Reading a Nanobody Interface with Inositol Monophosphatase

The target is inositol monophosphatase from Sulfolobaceae: MREVLVKITKEIISFLYEEKDKQGIDKIIGKHGNDVTRVIDKKSEELIFDRLNHSGYKFMFVSEEAGVVNKENYEYIAIIDPLDGSTNYLNGIPWSSVSIAVYRRGEKDILSSFTGVVGNIFTKKIYSYDENFSYIDEEKISTPHPPDRLLILAYFSRSRLLSVKNFLDSLNADYKIRSLGSASLDMILVCTGKASIYFDVRGKLRNVDVAASSNFCKRLGIIPRNSRLEEIRVGIEKVEQIQEIILSSDQNLLNLIALSLQKA

The starting binder is a nanobody of 120 residues: QVQLQESGGGLVQAGGSLRLSCAASGSISNIVMMGWYRQAPGKQRELLASINGNGQTIYADSVKDRFTISRDNAKNTVYLQINSLKPEDTAVYYCNSFTIDKSGKINRYWGQGTQVTVSS

Structure prediction before any mutation:
Amino acid sequence: MREVLVKITKEIISFLYEEKDKQGIDKIIGKHGNDVTRVIDKKSEELIFDRLNHSGYKFMFVSEEAGVVNKENYEYIAIIDPLDGSTNYLNGIPWSSVSIAVYRRGEKDILSSFTGVVGNIFTKKIYSYDENFSYIDEEKISTPHPPDRLLILAYFSRSRLLSVKNFLDSLNADYKIRSLGSASLDMILVCTGKASIYFDVRGKLRNVDVAASSNFCKRLGIIPRNSRLEEIRVGIEKVEQIQEIILSSDQNLLNLIALSLQKA
Amino acid sequence: QVQLQESGGGLVQAGGSLRLSCAASGSISNIVMMGWYRQAPGKQRELLASINGNGQTIYADSVKDRFTISRDNAKNTVYLQINSLKPEDTAVYYCNSFTIDKSGKINRYWGQGTQVTVSS
């Protein structure tokens, strides 16, 4: 199945790359509270559904725009983010992705995916995993060496400012902090040894945003956690919100951020 | 560079106690966090407890009721009090330090370990 997902994702990211400069792709066609669905989001999603439906596998879809799309008879659940970092994509910031995580019927937890893929729309790099391994452009990778330079990928709201300040104060140095705008690609930076820590404590992420990247990281021994350092536990049968996610290959950075978040 | 020296391990009977020590020397001003880990034969190394420069502590659930981490800043030494010892606590116990220098460079230092053996 992994090779089929890789082929599909290459098609989707090529489509999205060619569409990025076309007129009308940003038109709003739906709303869900403060969230909007744009033409390009729906086009990406529909193309993904079409390719998966013609793959020879039977899926139920859980997707950002459509929600749950039931089939009469399915064996797998596909968790889909058809355009992660859509603001980046529409504004020409080259940090946006497509992600697909696949689960067997009866699985219940976000970390139980057996195969999946994240495709970078702008670099064309493909990040994928099977039951045991993670791959970059079909090359198997091993657990990276932890980075030796502090780079922080961080997302937080006003209500968490004091906790984040306390974390930053606990560091003995100047630091580089980024909010790059794609959760899946930020997590991949951590899990490939390029960034020190990723955290999002806004309460705005959803399972579709992080399902594939979380399982990619898991094969590398790097597990997404909450502020109590417990593995994240999120369902897969509908779109669900995630309150807190912390990801680092470094136990010390995990401990520092957890101490700061638990003690406001 | 930071050097870490563990001490205080040994043979103890079940129900007993030990106090492990980890003395830090060298470029100690860059230490942000110190911790205790253990590794039993055939198992992965596991975190037991950590302490930061402000004295805040984290414990693994498996040991939080029996183990206490503390720090003596004047001696640059971190202690692990390990009580109510069980045969399954038998392992090599490692001290770790986490440093960040002024330029943002991260270094991670390990001691050589101290053996704790708990007889039944």

Numbering is sequential along each chain and follows no antibody scheme; every residue named here with a number above 120 is the target's. The site combines a helical face, running from Gln251 to Leu259 and beyond, with the surfaces around Asp148 to Leu150 and around Leu171. The binder's CDR1 and CDR2 loops lie against the helix, while CDR3 spans these regions. All structures and binding outcomes here are computer predictions, not measurements. Each trial modifies the best design so far, called the parent sequence.

In trial 1, p.Lys105Trp with p.Ile106His, compared with the parent sequence, produces far looser predicted binding. In the parent, binder Lys105 forms a salt bridge with target Asp148, while Ile106 rests against Asp148 and Leu150. The variant cannot be placed reliably, so its contacts are unknown. Losing either the charge or the aliphatic packing could be responsible, and neither substitution is kept.

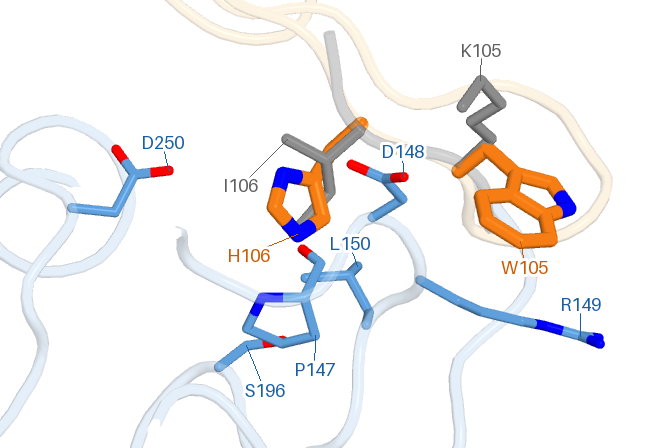
Substitutions p.Lys105Trp and p.Ile106His near target Asp148, Arg149 and Leu150, with old side chains gray, new ones orange and target residues blue. In every panel, a dashed line is a polar contact in that particular model; the text counts only contacts that most of the models share.

What p.Ile58Leu with p.Phe98Ser produces in trial 2 is much weaker predicted binding. Binder Ile58 originally touches target Asn255 and Leu259, and Phe98 covers Asp250, Asn252 and Leu253. No dependable pose emerges for the variant. A small polar serine plausibly cannot replace the ring's broad surface, though this trial does not separate the two changes. The parent stands.

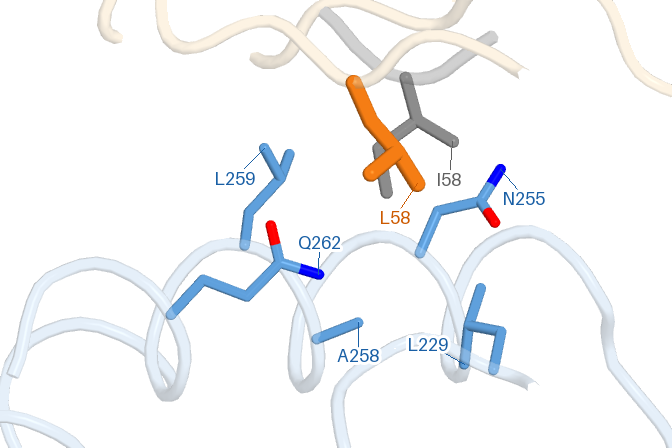
Substitution p.Ile58Leu beside target Leu229, Asn255 and Leu259.

In trial 3, what the p.Val32Leu and p.Lys105Asn variant does to modelled binding is reduce it sharply. Binder Val32, in CDR1, sits against target Leu256, where a longer leucine may not fit, and a neutral asparagine cannot retain the salt bridge to Asp148. Both explanations are inferences, since the variant's placement is uncertain. The pair is dropped.

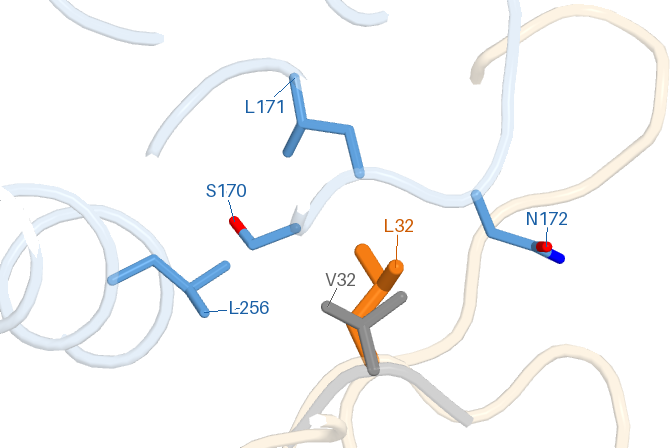
Substitution p.Val32Leu, overlaid on the parent pose, near target Leu171 and Leu256.

When p.Thr57Ala and p.Gly104Leu are applied in trial 4, contact with the target is predicted to strengthen. Binder position 57, in CDR2, only grazes target Leu259 before and after. In CDR3, Leu104 keeps glycine's backbone hydrogen bond with Leu150 and adds packing against Asp174, Tyr175 and Lys176. The backbone of binder Ser29 also gains a hydrogen bond to Asn172. The leucine probably helps by covering surface that glycine leaves bare, though it is not tested alone. Both substitutions enter the parent sequence.

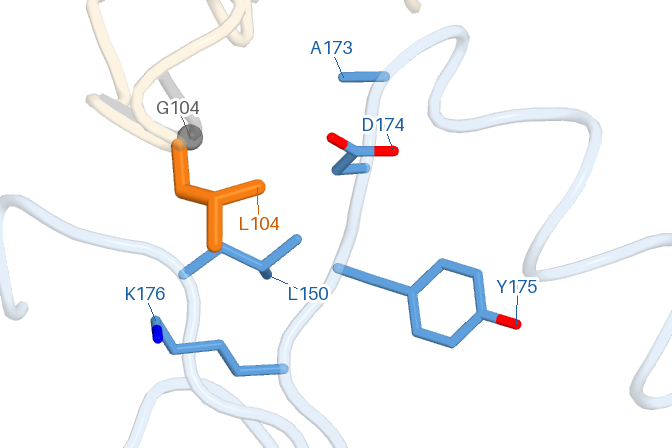
Substitution p.Gly104Leu with target Leu150, Asp174, Tyr175 and Lys176.

In trial 5, p.Ile106Arg produces far looser computed binding than the parent sequence. Binder Ile106 makes a backbone hydrogen bond with target Asp148 and lies against Arg149 and Leu150, whereas the arginine variant has no trustworthy pose. Here a single substitution is responsible. A long, positive side chain probably suits neither the nonpolar Leu150 nor the like-charged Arg149. Isoleucine stays.

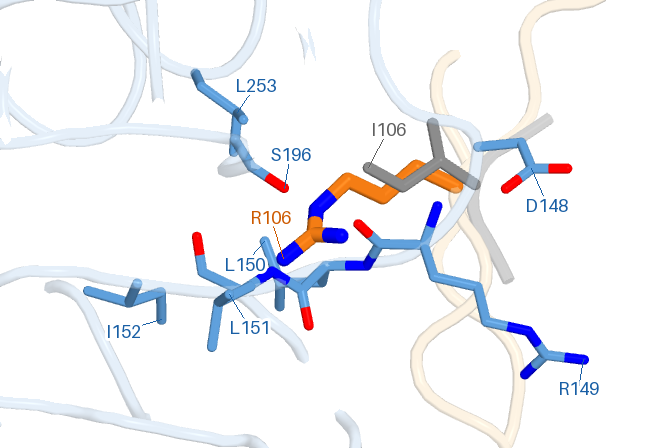
Substitution p.Ile106Arg, overlaid on the parent pose, near target Asp148, Arg149 and Leu150.

What p.Ile100Leu with p.Leu104Ile produces in trial 6 is much weaker modelled binding. In the parent's CDR3, Ile100 touches target Leu171, and Leu104 covers Asp174 to Lys176. Both swaps preserve size and hydrophobicity, yet the variant cannot be positioned with confidence, suggesting that side-chain branching matters at one or both sites. Neither is retained.

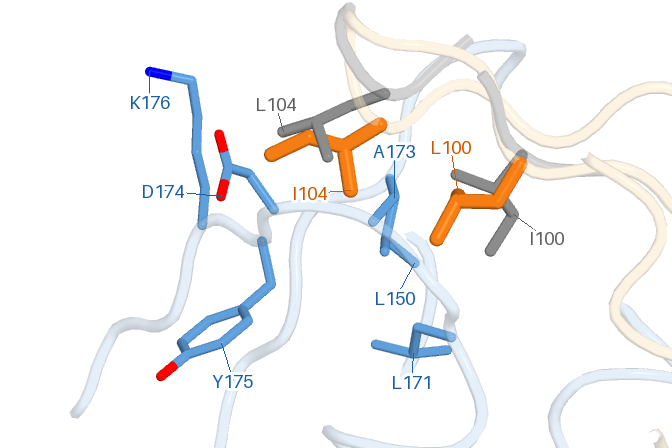
Substitutions p.Ile100Leu and p.Leu104Ile, overlaid on the parent pose, near target Leu171, Asp174 and Tyr175.

In trial 7, what p.Ile100Leu with p.Ser103Lys does to predicted binding is reduce it greatly. The contact of binder Ile100 with target Leu171 is again at stake, as is the hydrogen bonding of Ser103 to Arg149. Lysine would remove the hydroxyl and bring a positive charge near that arginine, but no reliable structure shows which change matters. The parent is unchanged.

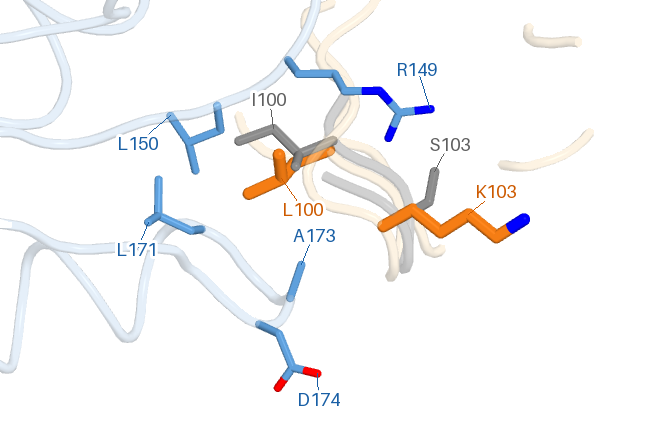
Substitutions p.Ile100Leu and p.Ser103Lys, overlaid on the parent pose, near target Arg149 and Leu171.

When p.Phe98Ile and p.Ile106Thr are applied in trial 8, contact with the target is expected to weaken severely. Binder Phe98 spans target Asp250, Asn252, Leu253 and Leu256 in this parent, and Ile106 leans on Arg149 and Leu150. The new contacts are unresolved, but both replacements offer less nonpolar surface and may leave these patches underfilled. Both are discarded.

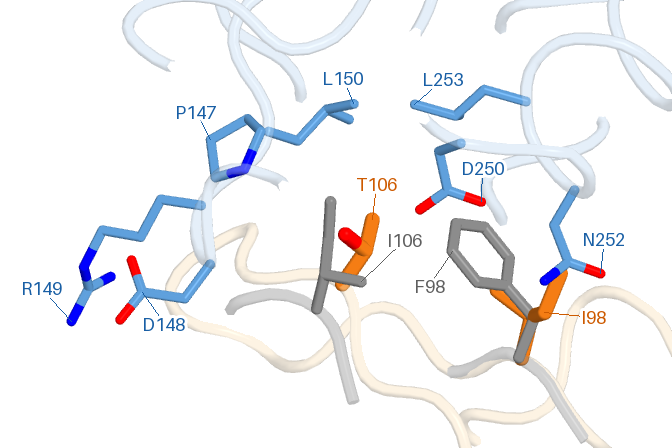
Substitutions p.Phe98Ile and p.Ile106Thr, overlaid on the parent pose, near target Leu150, Asp250 and Leu253.

In trial 9, p.Val32Leu with p.Ala57Met produces far looser predicted binding than the parent sequence. Binder Val32 nestles against target Leu171 and Leu256, while Ala57 scarcely reaches Leu259. Leucine at 32 again accompanies the loss of a credible pose, which suggests limited room there, although the bulkier methionine could contribute. The pair is set aside.

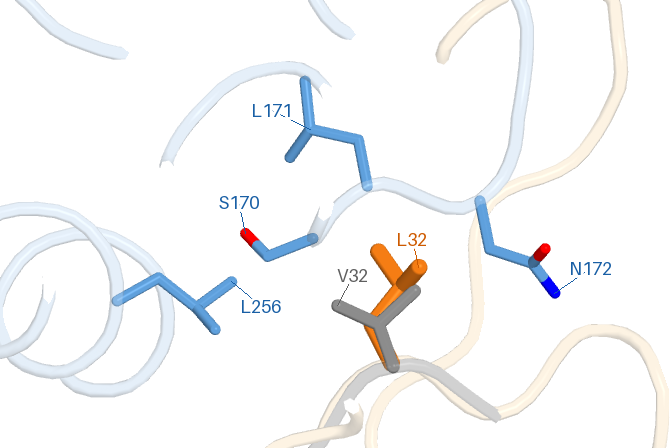
Substitution p.Val32Leu, overlaid on the parent pose, beside target Leu171, Asn172 and Leu256.

What p.Met34Thr produces in trial 10 is essentially unaltered predicted binding. Neither residue at this CDR1 position makes lasting contact with the target, which probably explains why a change in size and polarity matters so little. The parent keeps Met34.

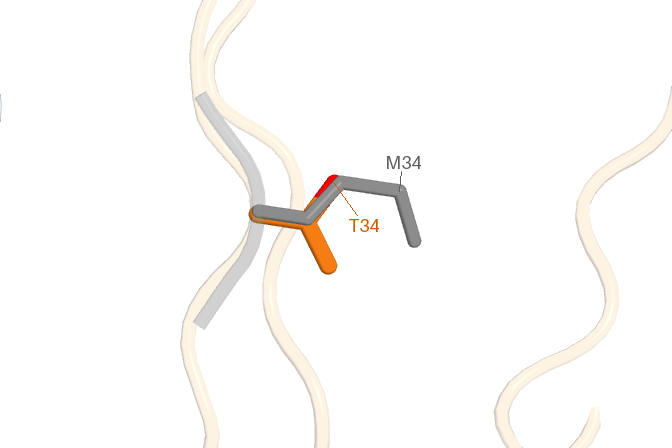
Substitution p.Met34Thr, with no target residue close enough to be drawn.

In trial 11, what p.Phe98Tyr with p.Arg108Tyr does to computed binding is reduce it drastically. Both parent residues meet target Asp250, Phe98 through packing and Arg108 through a salt bridge. Tyrosine at 108 gives up that charge pairing, and an added hydroxyl at 98 may crowd the start of the helix. The variant's pose is undetermined, and neither substitution goes forward.

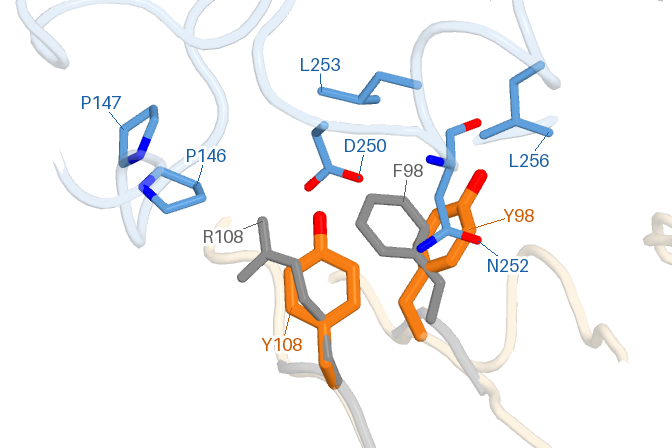
Substitutions p.Phe98Tyr and p.Arg108Tyr, overlaid on the parent pose, near target Pro147, Asp250 and Leu253.

When p.Met33Ile is applied in trial 12, modelled contact with the target strengthens. In CDR1, methionine touches target Asn255 and Leu256, whereas isoleucine touches Asn252 and Leu256. Further packing appears between binder Tyr37 and target Gln251, Ser50 and Asn255, and Asn52 and Leu259. The shorter, branched side chain may let this whole face settle against the helix. Ile33 joins the parent sequence.

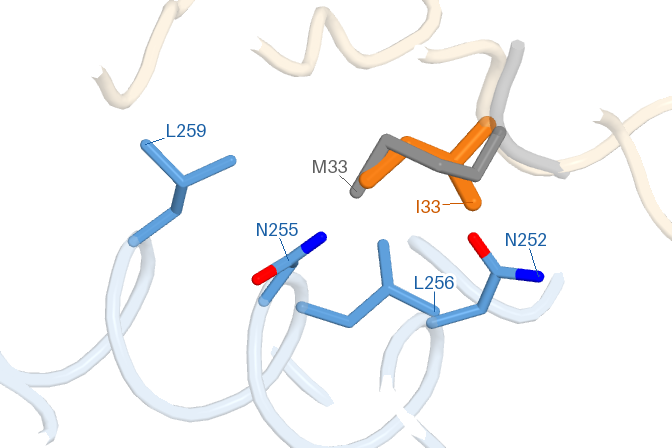
Substitution p.Met33Ile with target Asn252, Asn255, Leu256 and Leu259.

In trial 13, p.Ile58Leu with p.Lys105Arg, compared with the parent sequence, produces tighter predicted binding. Binder Ile58 touches target Leu229, Asn255 and Leu259, of which leucine retains only Leu259. Lys105 by now only brushes Asp148 and Arg149, and arginine puts its charge near the positive Arg149. Binder Ile33 gains contact with Asn255, while Ser103 loses a hydrogen bond to Arg149. These contacts do not explain the improvement. Both substitutions are kept, and the tolerance of Leu58 here points to p.Phe98Ser as the likelier problem in trial 2.

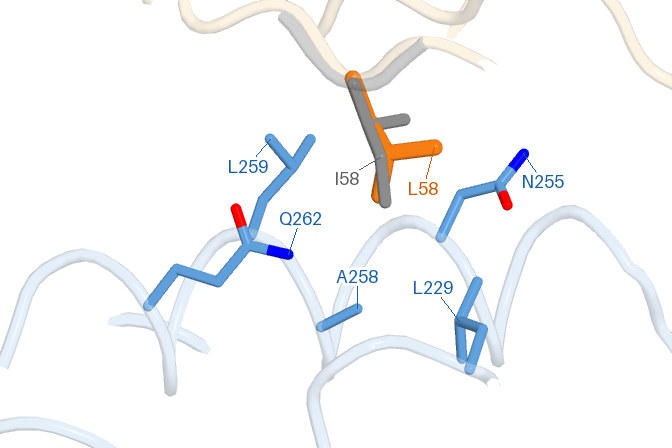
Substitution p.Ile58Leu near target Leu229, Asn255, Ala258 and Leu259.

What p.Ile100Leu with p.Arg108Gly produces in trial 14 is far weaker predicted binding. Binder Ile100 fits among target Leu150, Leu171 and Ala173, while Arg108 pairs with Asp250 and hydrogen bonds to the Pro147 backbone. Glycine has no side chain for either link, and no convincing pose remains. Every variant carrying Leu100 fares badly, though always alongside another change. The parent is retained.

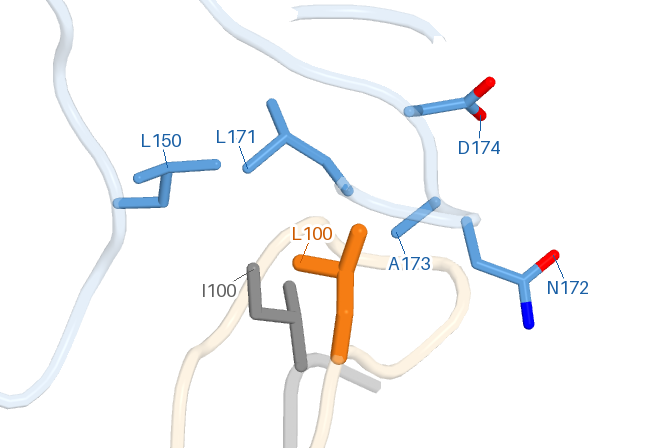
Substitution p.Ile100Leu, overlaid on the parent pose, among target Leu150, Leu171 and Ala173.

The best design comes from trial 13 and carries p.Met33Ile, p.Thr57Ala, p.Ile58Leu, p.Gly104Leu and p.Lys105Arg. Its interface is modelled with confidence, and its predicted binding is far better than at the start.

Its sequence is: QVQLQESGGGLVQAGGSLRLSCAASGSISNIVIMGWYRQAPGKQRELLASINGNGQALYADSVKDRFTISRDNAKNTVYLQINSLKPEDTAVYYCNSFTIDKSLRINRYWGQGTQVTVSS

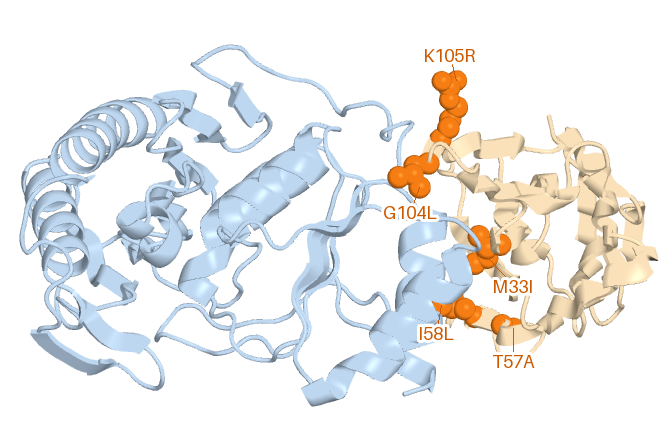
The final complex, with the target pale blue, the binder pale orange and side chains that differ from the start as orange spheres.

Against this target, the predictions favor closely fitted nonpolar side chains bordered by polar links. Along the target helix, that means compact, branched binder residues at 32 and 33 and a phenylalanine at 98. Around target Leu150 and the stretch from Leu171 to Lys176, it means isoleucines at binder positions 100 and 106 and a leucine at 104. The favored design also preserves CDR3's backbone hydrogen bonds to target Asp148 and Leu150, and a positive Arg108 opposite Asp250.

The clearest single-substitution evidence favors isoleucine at 33 and disfavors arginine at 106. More tentatively, because the changes come in pairs, the predictions argue against leucine at 32 or 100 and against replacing Phe98 or Arg108. Side-chain shape appears to matter on this surface even when hydrophobicity is conserved.